Researcher: The target is a cysteine-rich CPCC domain-containing protein from Methylorubrum, possibly just one domain of it. The site combines strands, neighbouring loops and a little helix, and the binder is a 117-residue nanobody.

Target sequence: MDTDSSRADHSCPCCRCLTLDERGRFEIGPVCFWEDDGQDDRDADIVRGGPNRGLSLTEARRNYATCGAADPIDLPHVRPPTASER

Starting nanobody: EVQLVESGGGLVQPGGSLRLSCVGSGRGANFDVMGWYRQAPGQEPEFLARIIEGRPAIYADSVKGRFTISRDLAKSTVYLQMDYLKPEDTAVYYCNAYNIPVGKQAWGQGTQVTVSS

Here is the predicted structure of the unmutated complex.
């Protein structure tokens, strides 16, 4: 239960890459551009209407698997994960 | 690394207005993606607004129509104009910047806004 890990040791719930320093702190992941509002599997179908606008996490996961970003409009802003982020 | 400093907070009566400023500095400062957030004591942080180059600003439903995000690139500054303030708007307000090419966010230390009679 050691919380003294280095930054980027939490998985983004959208792309599952290790791109987040903490969960639920509105961090934007560089791999998929999902902004982590704290959603996870339990509430993945809810559209919260915040920084991810009309996307649920479920839809964002589908988009990432299909095109490489949580929202296709953000494709110009993402990059592939590094080896350490996988 | 980008450093961000918020200012403009204070005590205001319900129905009043405030303009928050967030001044950025540091080598390679980039303000393509900027946002405002707030956190009241004992509550989770709340997204308020985001400005992204080339896209319309995004607002949380709780502030839409009352808050306006804008920026002045010459001054490396993003603003949050807050109108028709309510007691539930009382919180510490934070700005952040996301540098898309680097993939990192920076956060300010916050400015207190108190809406009370």
């Amino acid at each position: 239960m050691d919380t003294d890990s280095s930054r980027a040791d939490h998985s983004c719930p959208c792309c599952r890459c290790l791109t987040l320093d903490e969960r639920g702190r509105f961090e934007i992941g560089p791999v998929c551009f999902w902004e982590d509002d704290g959603q996870d599997d339990r509430d993945a179908d809810i559209v919260r209407g915040g920084p991810n606008r009309g996307l649920s996490l479920t839809e964002a996961r589908r988009n990432y698997a299909t095109c490489g970003a949580a929202d296709p409009i953000d494709l110009p802003h993402v990059r592939p994960p590094t080896a350490s982020e996988r | 690394e980008v450093q961000l400093v918020e200012s403009g907070g204070g005590l205001v009566q319900p129905g009043g207005s405030l303009r928050l400023s967030c001044v950025g500095s540091g080598r390679g400062a980039n303000f393509d993606v900027m946002g405002w957030y707030r956190q009241a004591p004992g509550q989770e942080p709340e997204f308020l607004a985001r400005i992204i180059e080339g896209r319309p600003a995004i607002y949380a439903d709780s502030v839409k129509g009352r808050f306006t995000i804008s920026r002045d690139l010459a001054k490396s500054t993003v603003y949050l104009q807050m109108d028709y303030l309510k007691p539930e708007d009382t919180a510490v307000y934070y700005c952040n910047a996301y540098n898309i090419p680097v993939g990192k966010q920076a956060w300010g230390q916050g400015t207190q806004v108190t809406v009370s009679s």

Modeller: Every gain, loss or tie here, like every structure, is computed rather than measured. Numbering runs sequentially along each chain, without an antibody scheme.

At the start, the binder's framework residues Tyr37, Pro45 and Phe47 surround the target's Phe26, and its Tyr37 and Arg50 pair with the target's Glu35. CDR2 reaches the target's Ile73 and Asp74, while CDR3 lies against its Glu27, Ile28, Phe33 and His77.

Researcher: The first round is Y98N in CDR3, where the binder's Tyr98 rests on the target's Ile28 and Phe33. What happens?

Modeller: It ties with the start by the score, so the start remains the current lead. Asn98 gives up the target's Phe33 but still touches Ile28 and hydrogen-bonds to its backbone. That bond may offset the lost ring.

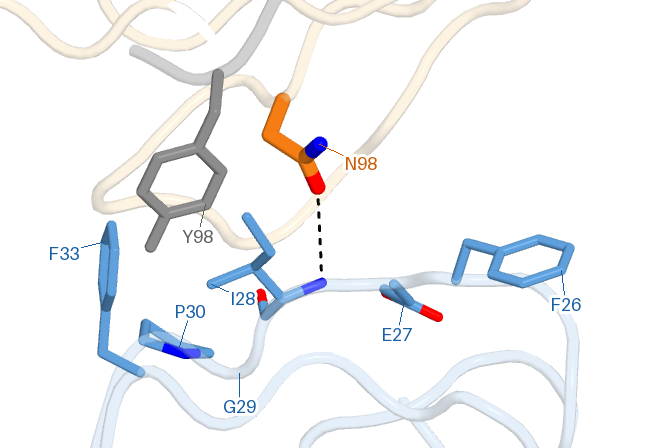
Y98N near the target's Ile28 and Phe33, with the old side chain gray, the new one orange and target residues blue. These views use one predicted model apiece and draw its polar contacts as dashes; the text goes by what most predictions agree on, which may be fewer bonds.

Researcher: What about Y98F with Q105F? The binder's Gln105 lies against the target's Glu27 and Ile28 and hydrogen-bonds to the backbone of Phe26 and Ile28.

Modeller: The pair is far inferior by the score. No reliable pose emerges, so there are no new contacts to read. Both substitutions remove polar groups, and either could be responsible.

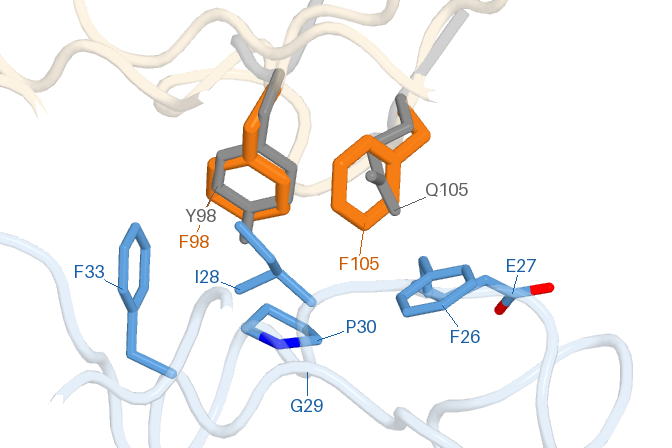
Y98F and Q105F near the target's Phe26, Glu27, Ile28 and Phe33.

Researcher: And Q105F alone, replacing that same backbone-bonding glutamine?

Modeller: Far inferior by the score as well, again without a trustworthy pose. This substitution is enough to do the damage, probably because phenylalanine is bulky and cannot hydrogen-bond to the target's strand.

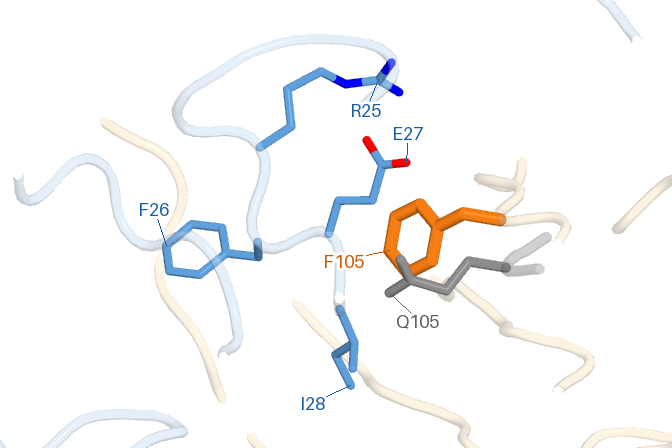
Q105F beside the target's Phe26, Glu27 and Ile28.

Researcher: Suppose Q105F comes with I100V, shortening the binder's Ile100, which touches the target's His77.

Modeller: By the score, the result is greatly inferior to the current lead. The placement is uncertain, and since Phe105 alone does as much, we learn little about valine.

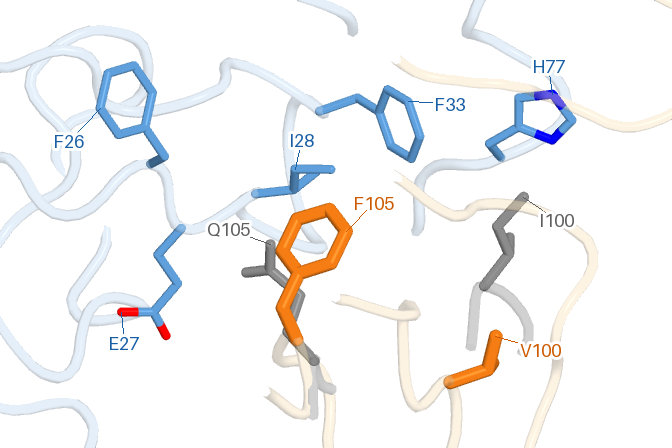
Q105F and I100V laid onto the earlier design's pose, near the target's Ile28, Phe33 and His77.

Researcher: How does Y98F do with Q105E, changing both binder residues that meet the target's Ile28?

Modeller: It is inferior by the score, by a wide margin, and has no dependable pose. Glutamate loses the amide's hydrogen-bond donor and would put negative charge near the target's Glu27. That is a plausible cause, though Y98F may contribute.

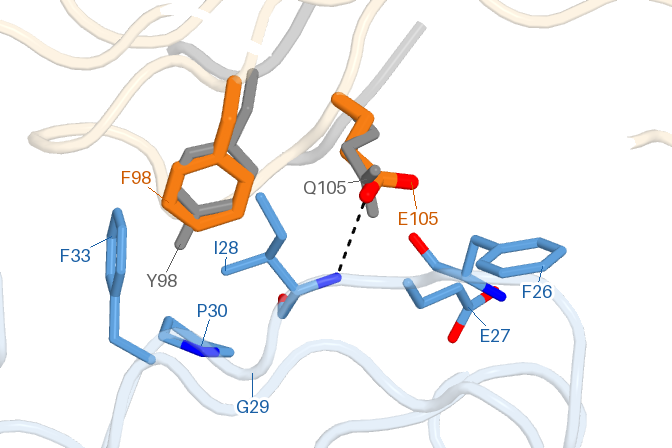
Y98F and Q105E near the target's Glu27, Ile28 and Phe33.

Researcher: Take R55K with I100L. The binder's Ile100 meets the target's His77. Its Arg55, in CDR2, touches the target's Ile73, forms a salt bridge with Asp74 and sits near the similarly charged Arg53.

Modeller: That combination is far inferior by the score. Both substitutions are chemically conservative, but with no credible pose, contacts cannot say which one matters.

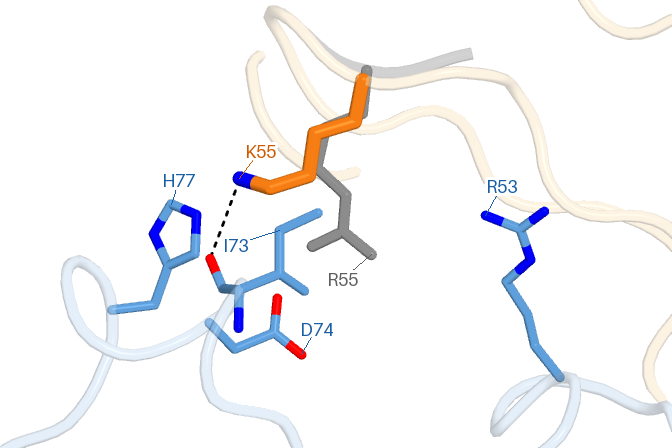
R55K near the target's Arg53, Ile73, Asp74 and His77.

Researcher: Now A57P, V102I and Q105H. Of the old binder residues, only Gln105, on the target's strand, makes steady contact.

Modeller: The variant is level by the score and is not kept. His105 still lies against the target's Glu27 and Ile28 and retains the Ile28 backbone bond, though not the one to Phe26. Pro57 and Ile102 make no lasting contact. A small ring that can hydrogen-bond seems acceptable at 105.

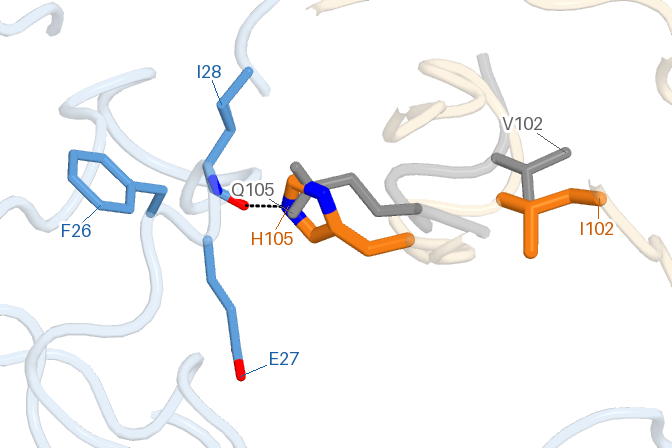
Q105H and V102I with the target's Phe26, Glu27 and Ile28.

Researcher: What does R55Y do? It removes the binder's arginine from between the target's Asp74 and Arg53.

Modeller: It is superior by the score and becomes the current lead. Tyr55 hydrogen-bonds to the backbone of the target's Ile73 and rests on Ile73 and His77, while the binder's Ile52 gains the target's Phe33. Relief from repulsion by Arg53, perhaps helped by the new packing, appears to outweigh the lost salt bridge.

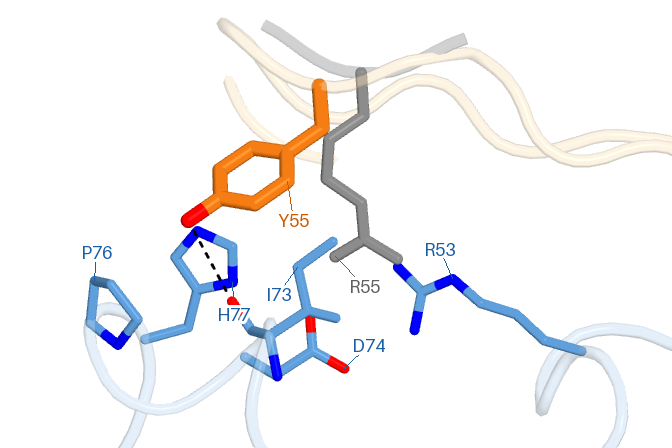
R55Y among the target's Arg53, Ile73, Asp74 and His77.

Researcher: And R50M? The binder's Arg50 is also near the target's Arg53, while forming a salt bridge with Glu35 and a hydrogen bond to the Pro51 backbone.

Modeller: The design becomes far inferior by the score. Met50 only leans on the target's Pro51. Here the pairing with Glu35 is probably worth much more than the repulsion costs.

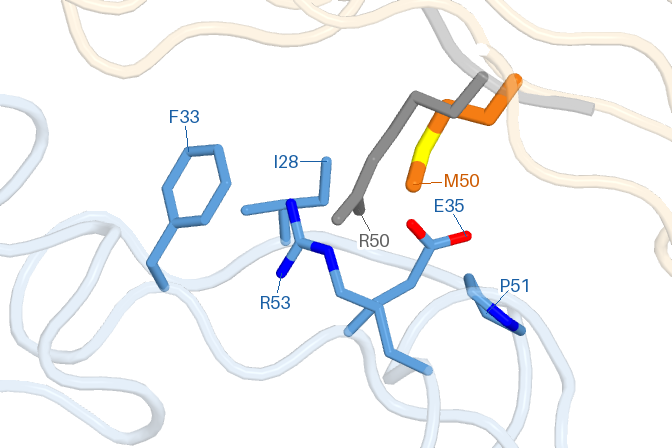
R50M near the target's Glu35, Pro51 and Arg53.

Researcher: Consider N30R in CDR1 with P101A in CDR3. Neither old binder residue touches the target consistently.

Modeller: Together they are superior by the score, and both join the current lead. The new residues make no steady contact either, so the interface does not explain the gain.

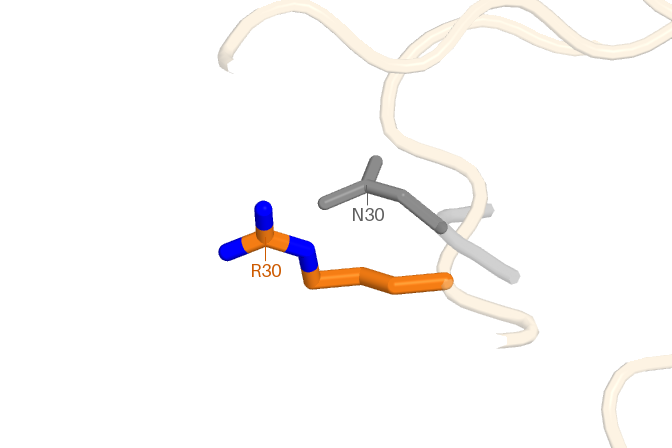
N30R, with no target residue close enough to draw.

Researcher: What of R50H, I100L and K104E? The binder's Arg50 pairs with the target's Glu35, Ile100 touches its His77, and Lys104 grazes its Ser6.

Modeller: By the score, this set is greatly inferior. His50 hydrogen-bonds to the target's Glu35 without a salt bridge, Leu100 moves to its Phe33, and Glu104 has no steady partner. Losing the charge at 50 is a likely cause, but it is not isolated here.

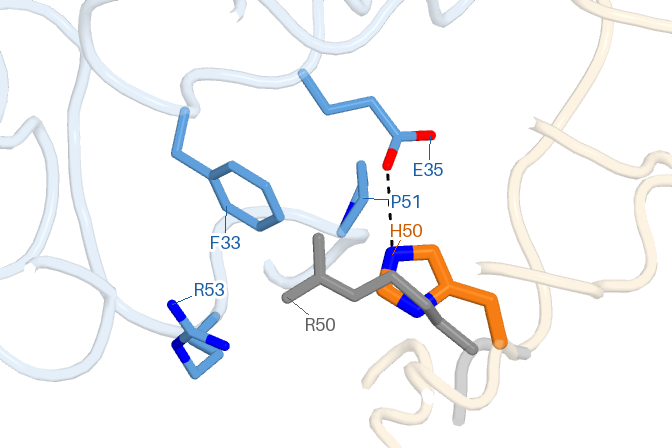
R50H near the target's Phe33, Glu35, Pro51 and Arg53.

Researcher: How about V33R with Y98L? The binder's Val33 and Tyr98 both touch the target's Phe33, and Tyr98 also covers its Ile28.

Modeller: That is far inferior by the score. The pose shifts, with Arg33 forming a salt bridge to the target's Asp74 and Leu98 keeping only its Phe33. The binder's Ile52 loses its packing and Tyr55 its backbone bond. The new bridge apparently cannot make up for disturbing this hydrophobic cluster.

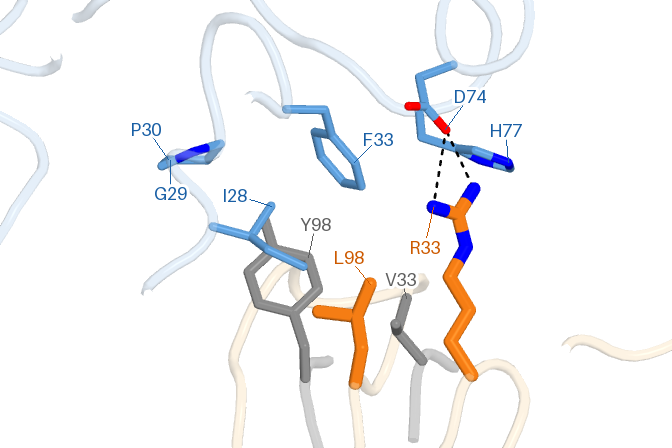
Y98L and V33R near the target's Ile28, Phe33 and Asp74.

Researcher: And V33M, I52V and Y98P? All three old binder residues meet the target's Phe33, with Ile52 also on its His77.

Modeller: The trio is much inferior by the score and cannot be placed with confidence. Proline might distort the binder's strand leading into CDR3, but the other two substitutions could also spoil the fit.

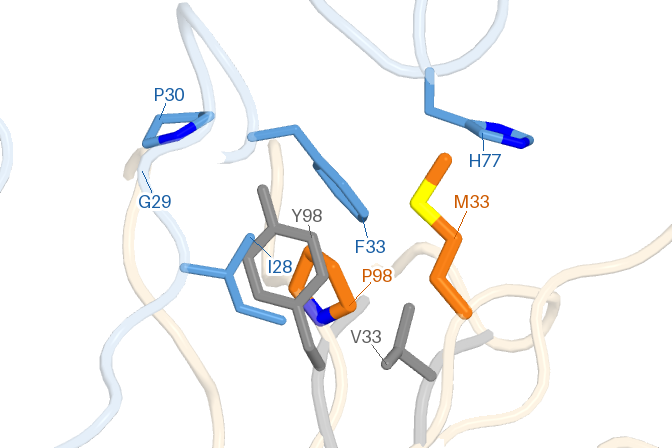
Y98P and V33M near the target's Ile28, Phe33 and His77.

Researcher: What if R50Y replaces the binder's arginine against the target's Glu35 and Pro51?

Modeller: It comes out far inferior by the score. Tyr50 keeps both the packing and the backbone bond at the target's Pro51, but loses Glu35. All three replacements at 50 lack the salt bridge, which suggests that it is what counts.

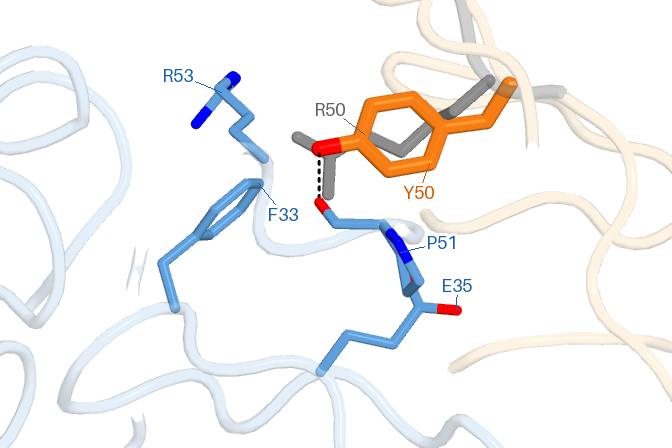
R50Y near the target's Glu35, Pro51 and Arg53.

Researcher: Take I52M with Y55S. The binder's Ile52 touches the target's Phe33 and His77, and Tyr55 engages its Ile73 and His77.

Modeller: The outcome is about equal by the score, so the current lead stays. Met52 keeps both contacts, while Ser55 only brushes the target's Ile73. Either methionine compensates, or shedding the positive charge at 55 matters more than having a ring there.

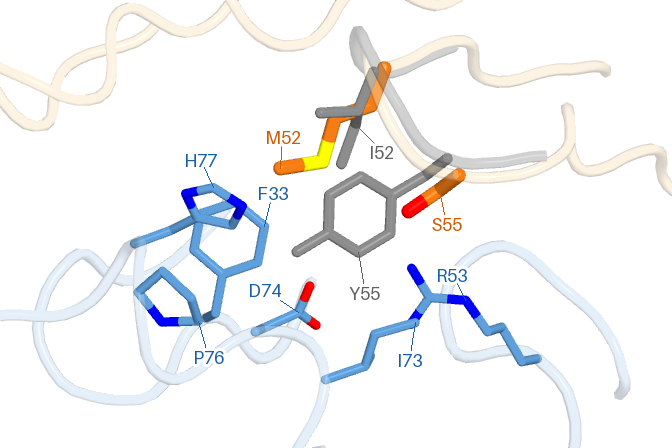
Y55S and I52M near the target's Phe33, Ile73 and His77.

Researcher: And I52M with Q105N? In the current lead, the binder's Gln105 touches the target's Glu27 and bonds to the backbone of its Phe26 and Ile28.

Modeller: This pair is superior by the score, and both carry forward. Met52 covers the target's Phe33 and His77, and Asn105 retains its Glu27 contact and Ile28 bond. The binder's Tyr55 now hydrogen-bonds to the target's His77 in place of packing on it, and Ile58 gains the target's Pro51. A shorter amide and a flexible methionine may seat better, but neither can take sole credit.

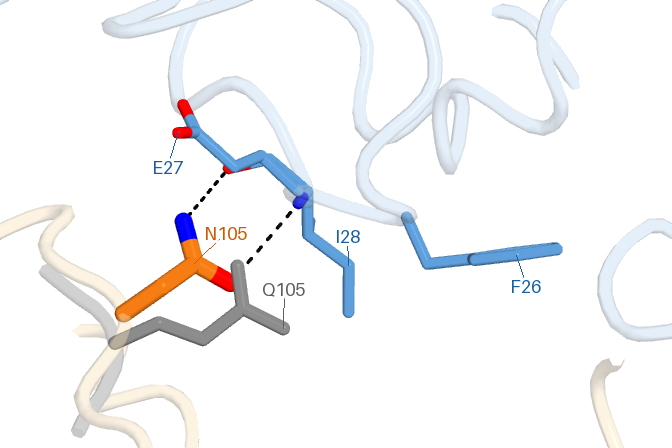
Q105N beside the target's Phe26, Glu27 and Ile28.

Researcher: What about G28N, A29L and A57L, at binder positions in CDR1 and CDR2 with no steady target contact?

Modeller: The variant is superior by the score and takes over as the current lead. None of the new residues gains a lasting contact. The binder's Tyr55 packs against the target's His77 again and its Trp107 leaves the target's Phe26, which hardly explains the improvement.

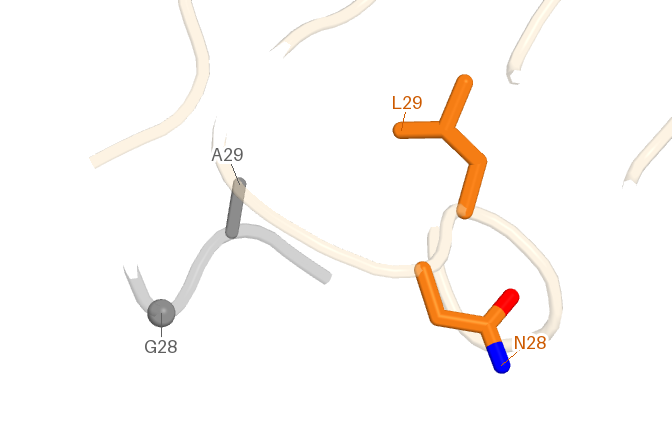
G28N and A29L, with the old binder laid onto the new pose and no target residue close enough to draw.

Researcher: How does Y59H fare, where the binder's Tyr59 just skims the target's Gly49?

Modeller: It is essentially unchanged by the score and is not adopted. His59 has no steady contact, so that light touch probably contributes little.

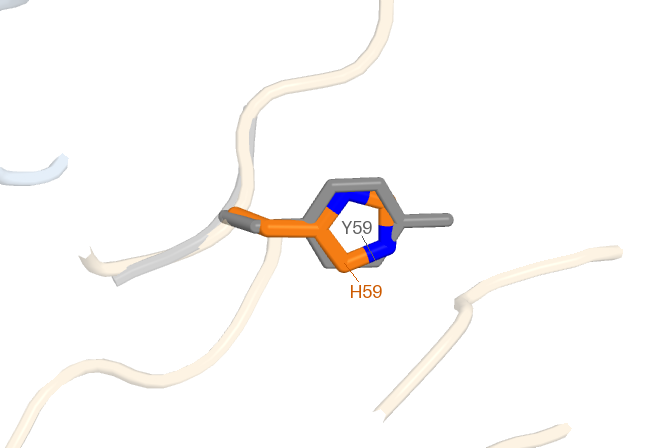
Y59H, with no target residue close enough to draw.

Researcher: And V33I, M52I and N105Y? The binder's Val33 now touches the target's Ile28, Met52 its Phe33 and His77, and Asn105 its Glu27 and the Ile28 backbone.

Modeller: By the score, they are far inferior, with no convincing pose. A large aromatic at 105 recalls Q105F and is the natural suspect, although the substitutions are not separated.

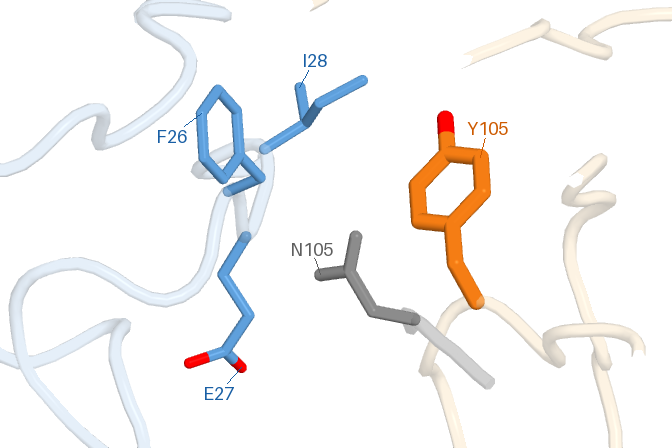
N105Y beside the target's Phe26, Glu27 and Ile28.

Researcher: Which design is best overall?

Modeller: The one from round 17, carrying G28N, A29L, N30R, I52M, R55Y, A57L, P101A and Q105N. It is far superior to the start by the score, and its predicted interface is confident.

Final nanobody: EVQLVESGGGLVQPGGSLRLSCVGSGRNLRFDVMGWYRQAPGQEPEFLARIMEGYPLIYADSVKGRFTISRDLAKSTVYLQMDYLKPEDTAVYYCNAYNIAVGKNAWGQGTQVTVSS

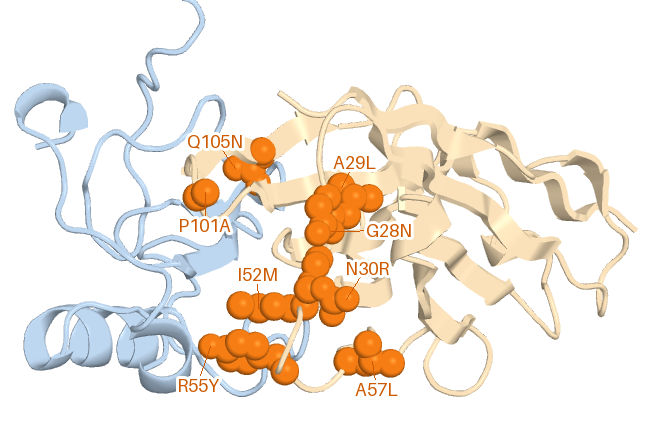
The whole final complex, with the target pale blue, the binder pale orange and side chains that differ from the start as orange spheres.

Researcher: So what does this target want from a binder?

Modeller: The predictions favor arginine at binder position 50, paired with the target's Glu35. The binder's Tyr37, Pro45 and Phe47 enclose the target's Phe26 in the final model, though they are never varied. The target's Ile28, Phe33 and His77 suit the nonpolar surfaces of the binder's Val33, Met52, Tyr98 and Ile100, although asparagine is tolerated at 98.

At binder position 105, they favor a compact polar side chain that can bond to the target's Ile28 backbone. At 55 they favor an uncharged one, with tyrosine reaching the target's Ile73 and His77. They count against giving up Arg50 or putting a large aromatic at 105, and, less certainly, against an acid at 105 or long side chains at binder position 33.